Interviewer: The target is the plasmid stabilization protein ParE from Pseudomonadota: MSVTVDFTTEAIRDLSAIARYTDDTWGREQAFRYAELLNKRFVDIAEGRLFSKVLFPKYPHVRVCRCEHHYIFFMSPPESRKPVILGVLHERMNLLARLKDRL

The starting nanobody, numbered sequentially, is: EVQLLESGGGEVQPGGSLRLSCAASGFAVIVSIMSWYRQAPGKQREWVSEISLTGRTTYAESVKGRFTISRDNAKNTLYLQMSSLRAEDTAVYYCAKPTRPTGGKLEYHWGQGTLVTVKP

The predicted pose of the binder on its target:
């Protein structure tokens, strides 16, 4: 069983921006705690331990779950050992507008 | 579980170069602080380099200008590019991930290490 996930280029950019924002805004210690929460969610996604839902009916293979103030968008191909993280977007963003450019 | 697997060590002549790798599993390196440490025979483990959550890099004075820490987020791998190697760089090199358990003190996950030998 895989205990990790893959990331798209866009998801990596999202995570880099989150790391910068949290470090700048909350300081290094709190940014570290937030990173640990995100890592925990990625492990949960890889192991199928999370409740997730389909937010956009046009994209039924794209699932979403929450980590604090962010939504994590991913797909879990049935034959694959690694889910793919498509994006990590702040709850106040226009989620569909941001994600559509990536689908 | 967190696992860290170092590789890329070996023997090299003074002035030579090596690139160390640390394959990580159980977490994403992009959302973690990552560090390199080293331990020479008979000495205490010493800090070498760190890459922060924002991608900023820092180095021990003894390696500054010769070593470069980096990460490849797609491969979930941490690197240490070493150049202008000297005899005093001979050591077992470890990558490290800090972790803070809820209500606990800062702890580190360590790899098993990879040996770098700079021949006299």
């Amino acid at each position: 069983m895989s205990v990790t996930v893959d990331f798209t280029t866009e998801a990596i950019r999202d995570l880099s921006a989150i790391a910068r924002y949290t470090d700048d805004t909350w300081g290094r210690e709190q940014a570290f705690r937030y990173a640990e929460l995100l890592n925990k969610r990625f492990v949960d996604i890889a192991e199928g331990r999370l409740f997730s839902k389909v937010l956009f009916p046009k994209y039924p293979h794209v699932r979403v779950c929450r980590c604090e103030h962010h939504y994590i968008f991913f797909m879990s191909p049935p034959e694959s050992r690694k889910p793919v993280i498509l994006g990590v977007l702040h709850e106040r963003m226009n989620l569909l507008a941001r994600l559509k450019d990536r689908l | 579980e967190v696992q860290l697997l170092e590789s890329g060590g070996g023997e090299v002549q003074p002035g030579g170069s090596l690139r160390l790798s640390c394959a990580a599993s159980g977490f994403a390196v992009i959302v973690s602080i990552m560090s390199w440490y080293r331990q020479a025979p008979g000495k205490q483990r010493e800090w070498v380099s760190e890459i922060s959550l924002t991608g900023r890099t820092t180095y021990a004075e003894s390696v500054k200008g010769r070593f470069t820490i980096s990460r490849d987020n797609a491969k979930n791998t941490l690197y240490l590019q070493m150049s202008s190697l000297r005899a005093e760089d001979t050591a077992v090199y470890y990558c490290a991930k800090p972790t803070r358990p809820t209500g606990g003190k800062l702890e580190y996950h360590w790899g098993q290490g990879t040996l770098v030998t700079v021949k006299p």

Designer: All structures and binding effects here are computed predictions, not measurements.

Interviewer: The first step is R to K at position 100 in the binder's CDR3, where arginine grazes target E29 and F32. What's the effect on binding?

Designer: Neutral, as predicted, so the starting design remains the template. Lysine only brushes target F32; probably neither side chain contributes much here.

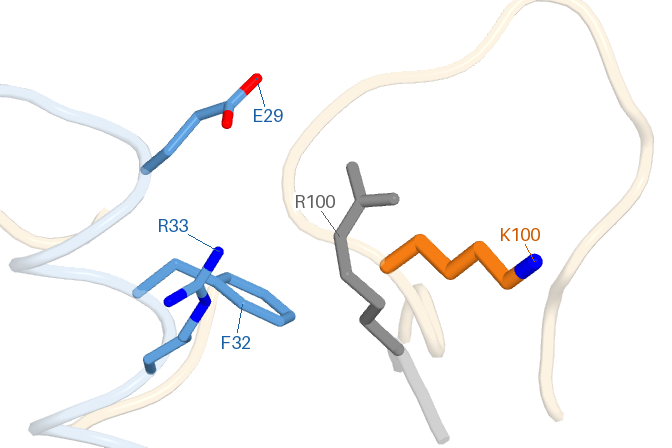
R to K at position 100, with the old side chain gray, the new one orange, and target E29, F32 and R33 blue. In every panel, a dashed line is a polar contact in that particular model; only those that persist from model to model count as bonds in the text.

Interviewer: In CDR1, I30 rests against target I12, L15 and S16. Say what I to V at position 30 does.

Designer: Nothing notable; the predicted interaction holds, and the template stays. Valine still reaches target L15 and S16, which apparently suffices.

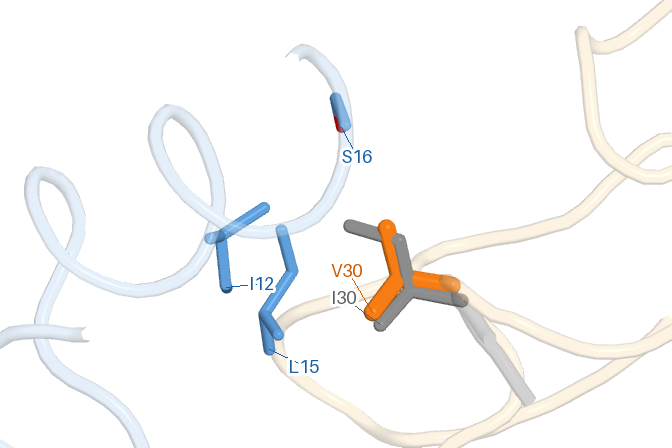
I to V at position 30, beside target I12, L15 and S16.

Interviewer: Binder G26 skims target V3 and V43, while F27 lies against target N39. Would G to Y at position 26 plus F to N at position 27 make binding worse or better?

Designer: Worse, by prediction, so both are dropped. No reliable pose emerges to show which mutation is responsible.

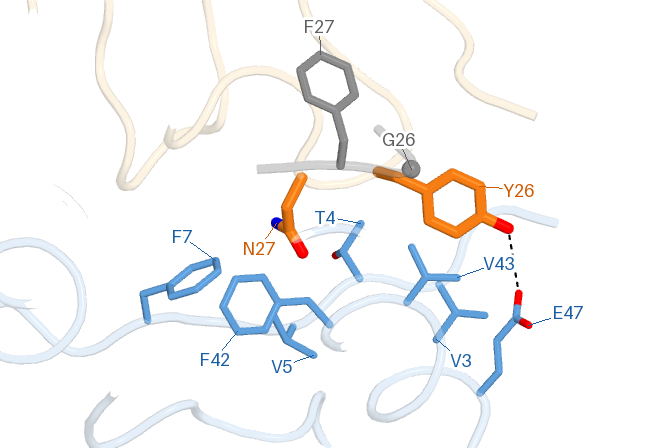
G to Y at position 26 and F to N at position 27, near target V3, F7 and V43.

Interviewer: Before I order I to Y at position 30, replacing that isoleucine against target I12, L15 and S16, does it hurt?

Designer: Yes, predicted binding suffers, and isoleucine stays. The pose is uncertain, but tyrosine may be too bulky for this spot.

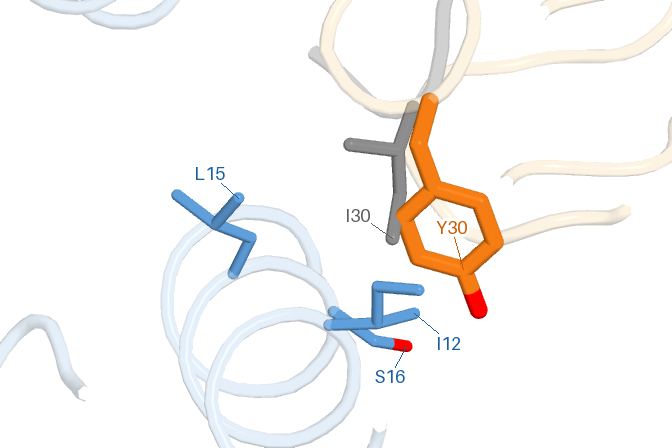
I to Y at position 30, beside target I12, L15 and S16.

Interviewer: Binder V31 contacts target L15, A35 and N39. Does V to L at position 31 weaken or strengthen the grip?

Designer: It strengthens the modelled grip and enters the template. Leucine adds target L38 and F42 and a backbone hydrogen bond to N39, though binder I30 loses target I12. It probably fills this hydrophobic patch between helices more fully.

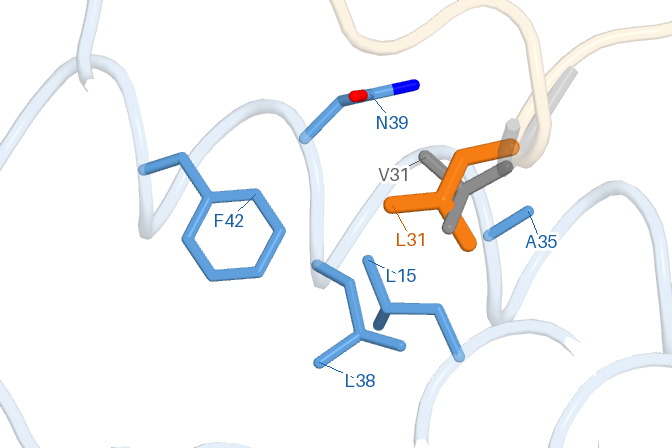
V to L at position 31, among target L15, A35, L38, N39 and F42.

Interviewer: CDR3's E107 has no lasting target contact. Does E to Y at position 107 damage the interface?

Designer: No, binding is predicted to benefit, so it's kept. Tyrosine makes no lasting contact either. Binder R100 gains a backbone hydrogen bond to target E36, but the cause is unclear.

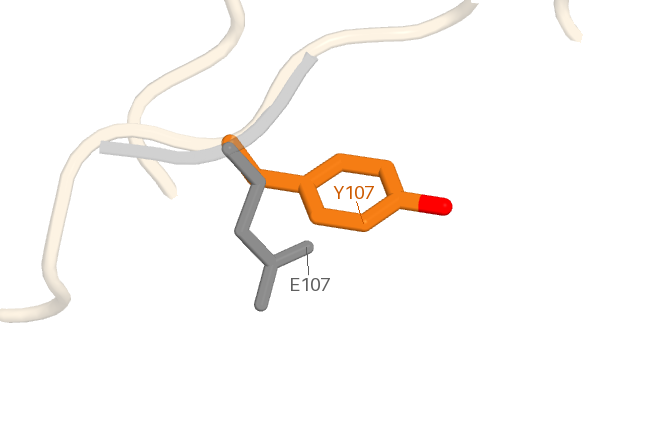
E to Y at position 107, with no target residue close enough to draw.

Interviewer: Binder P98 and L106 both lean on target F32. What's the effect of P to L at position 98 with L to R at position 106?

Designer: Positive, in the prediction, and both carry forward. L98 still meets target F32, R106 has no stable partner, and I30 regains target I12. Neither mutation can take sole credit.

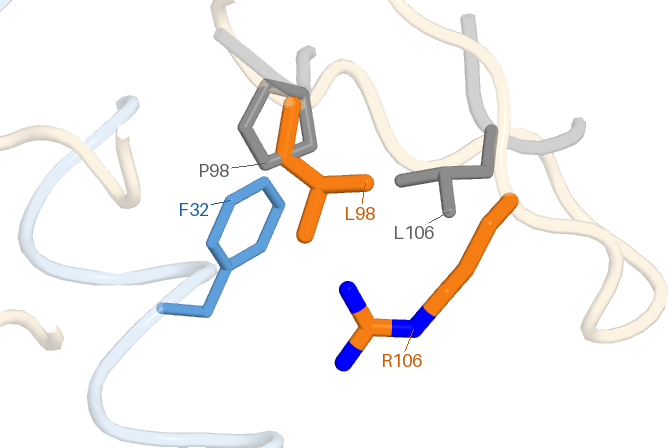
P to L at position 98 and L to R at position 106, with target F32.

Interviewer: CDR2's T54 sits against target D23. What does T to V at position 54 do to the interaction?

Designer: The computed interaction holds, and threonine stays. Valine meets target A19 and R20 instead, perhaps an even trade for a similarly shaped residue.

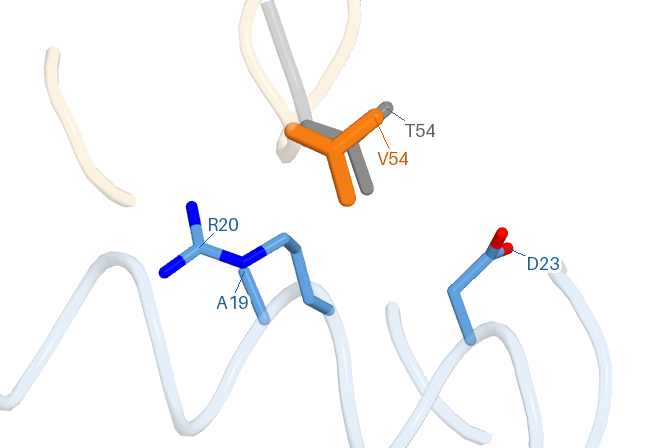
T to V at position 54, near target A19, R20 and D23.

Interviewer: Binder I30 touches target I12 and L15; binder L31 touches target L15, A35, L38, N39 and F42. Would I to V at position 30 with L to I at position 31 be worse or better?

Designer: Better, by prediction, and both join the template. V30 adds target S16, while I31 gives up target F42 and the backbone bond to N39. Binder G26 gains a backbone bond to target T4, and binder F27 and A28 meet target N39 and F42, respectively. The pair may seat CDR1 better.

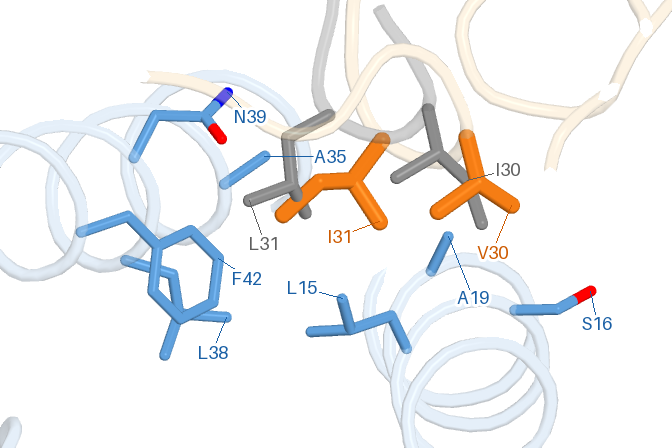
I to V at position 30 and L to I at position 31, among target L15, S16, A35, L38 and N39.

Interviewer: Binder T54 still contacts target D23. On this template, does T to V at position 54 hurt?

Designer: No, it's predicted to be essentially neutral, and isn't adopted. Valine keeps that contact, suggesting the hydroxyl is dispensable.

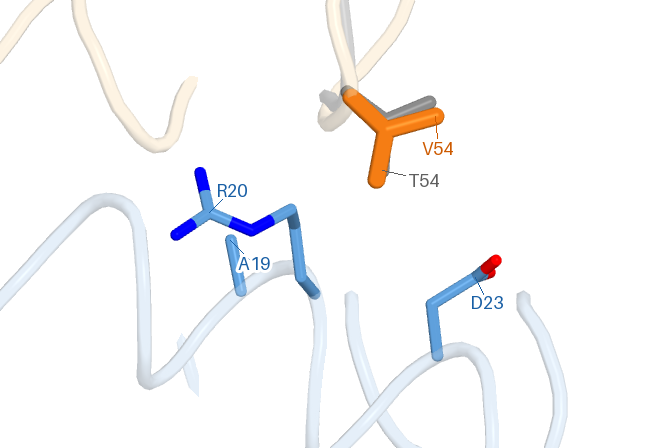
T to V at position 54, beside target A19, R20 and D23.

Interviewer: Binder F27 meets target N39. R100 now has a salt bridge to target E29, packing against F32 and a backbone bond to E36. Does F to M at position 27 with R to K at position 100 weaken or strengthen the grip?

Designer: It weakens the modelled grip, so neither stays. M27 merely grazes target N39, and K100 target F32. Binder G26 loses its bond to target T4, and R106 a salt bridge to target E29. Either mutation could be responsible.

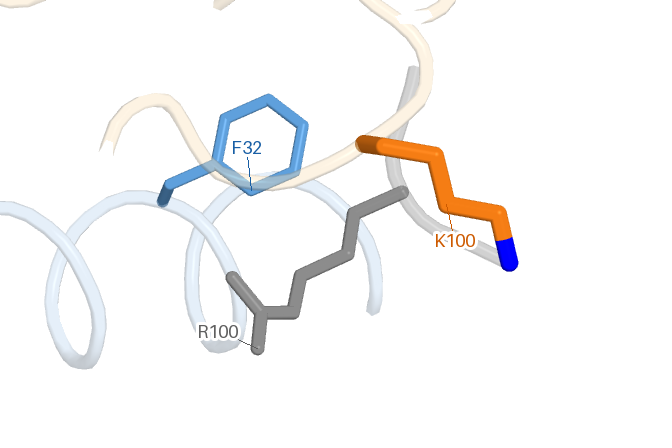
R to K at position 100 near target F32, with the old binder overlaid on the new pose.

Interviewer: Binder S32 hydrogen-bonds to target N39, and R100 engages target E29, F32 and E36. Does S to L at position 32 with R to Y at position 100 damage the interface?

Designer: Yes, predicted binding suffers badly; both are discarded. L32 contacts target F32, A35, E36 and N39, and Y100 contacts target E29, F32 and R33. But the pose shifts, and hydrogen bonds to target S2 and T4 disappear. Leucine may crowd the helix, though this step doesn't isolate it.

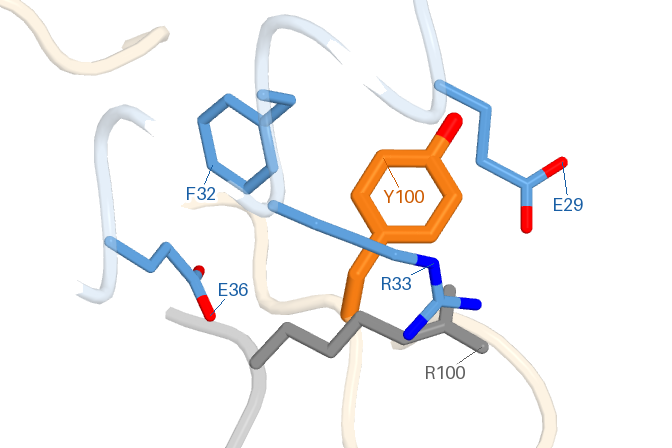
R to Y at position 100, with target E29, F32, R33 and E36.

Interviewer: From those same arginine contacts, what's the effect of R to F at position 100 alone?

Designer: Positive, as computed, and it enters the template. Phenylalanine lies against target R33 and E36, and binder T99 gains a hydrogen bond to E36. Packing along those side chains' carbon stretches may outweigh the lost salt bridge.

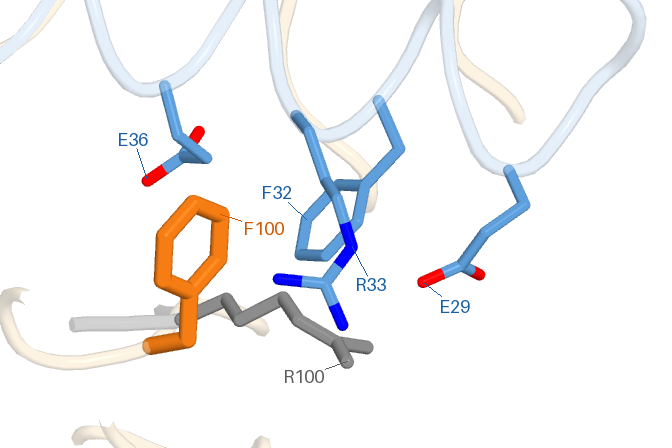
R to F at position 100, with target E29, F32, R33 and E36.

Interviewer: Say what T to S at position 54 does, where threonine rests on target D23.

Designer: It loosens the predicted interaction, so threonine remains. Serine hardly reaches D23, and hydrogen bonds elsewhere to target T4 and E36 vanish. Since valine is tolerated, the branched shape probably matters.

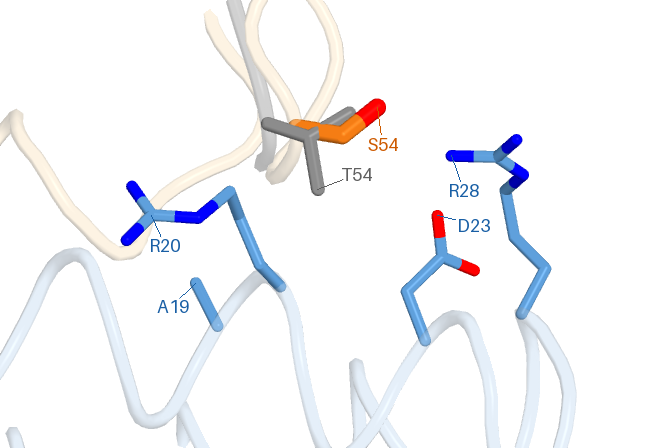
T to S at position 54, near target A19, R20, D23 and R28.

Interviewer: Binder L98 presses against target F32. Would L to F at position 98 be worse or better?

Designer: Worse, by prediction; leucine stays. The ring still meets target F32, but binder F100 loses its packing against target E36, perhaps because the extra bulk disturbs the loop.

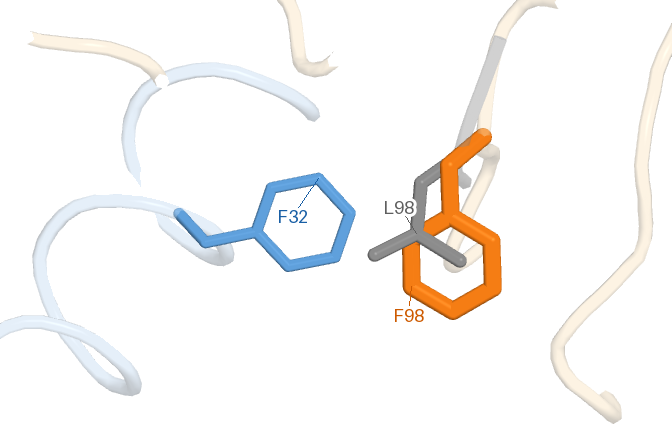
L to F at position 98, beside target F32.

Interviewer: Binder I31 contacts target L15, A35, L38 and N39. Before I order I to V at position 31, does it hurt?

Designer: Yes, predicted binding falls sharply, so isoleucine stays. Valine makes a backbone bond to target N39 but packs only against L15, probably leaving the patch underfilled.

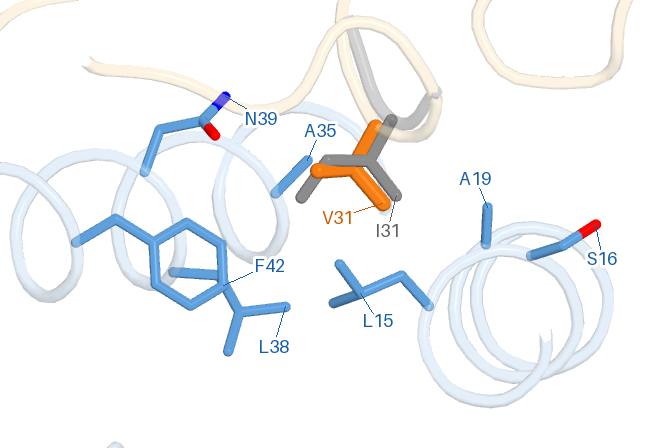
I to V at position 31, among target L15, A35, L38 and N39.

Interviewer: Binder K97 forms a salt bridge with target E36. Does K to N at position 97 weaken or strengthen the grip?

Designer: It greatly weakens the modelled grip, and lysine stays. Short, uncharged asparagine finds no steady partner, while binder L98 loses target F32 and T99 its bond to target E36. The bridge probably anchors CDR3.

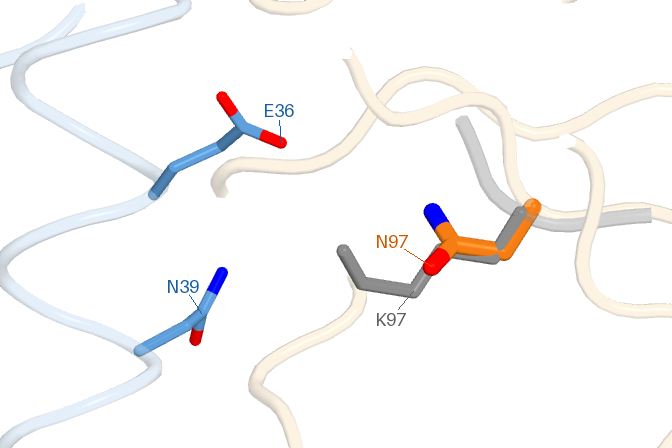
K to N at position 97, near target E36 and N39.

Interviewer: Which design comes out best overall?

Designer: The one carrying V30, I31, L98, F100, R106 and Y107, predicted to bind far better than the start, with a confidently modelled interface: EVQLLESGGGEVQPGGSLRLSCAASGFAVVISIMSWYRQAPGKQREWVSEISLTGRTTYAESVKGRFTISRDNAKNTLYLQMSSLRAEDTAVYYCAKLTFPTGGKRYYHWGQGTLVTVKP

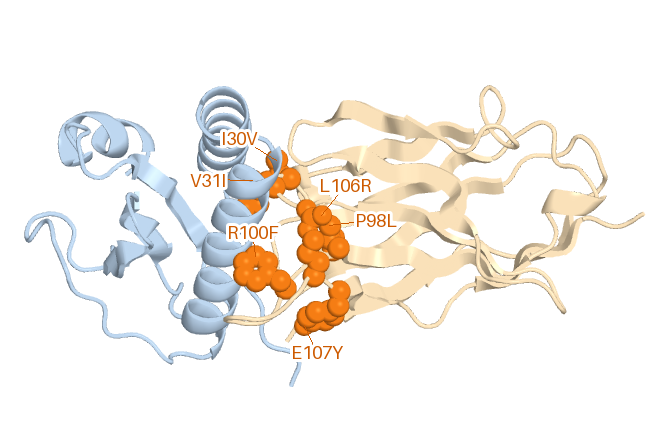
The final complex, with the target pale blue, the binder pale orange, and side chains that differ from the start as orange spheres.

Interviewer: What does this target want from a binder?

Designer: In CDR1, the predictions favor valine or isoleucine at 30, and isoleucine or leucine at 31 to cover target L15, A35 and L38. Around them, binder G26 bonds to target T4, while F27, A28 and S32 engage target N39. In CDR2, they favor a small branched residue at 54.

In CDR3, they favor lysine at 97 for target E36, leucine at 98 against target F32, and phenylalanine at 100 along target R33 and E36. Binder R106 ends up bridging to target E29, and Y107 helps for unclear reasons.

They disfavor tyrosine at 30, phenylalanine at 98, shrinking 31 to valine or 54 to serine, and giving up the salt bridge at 97.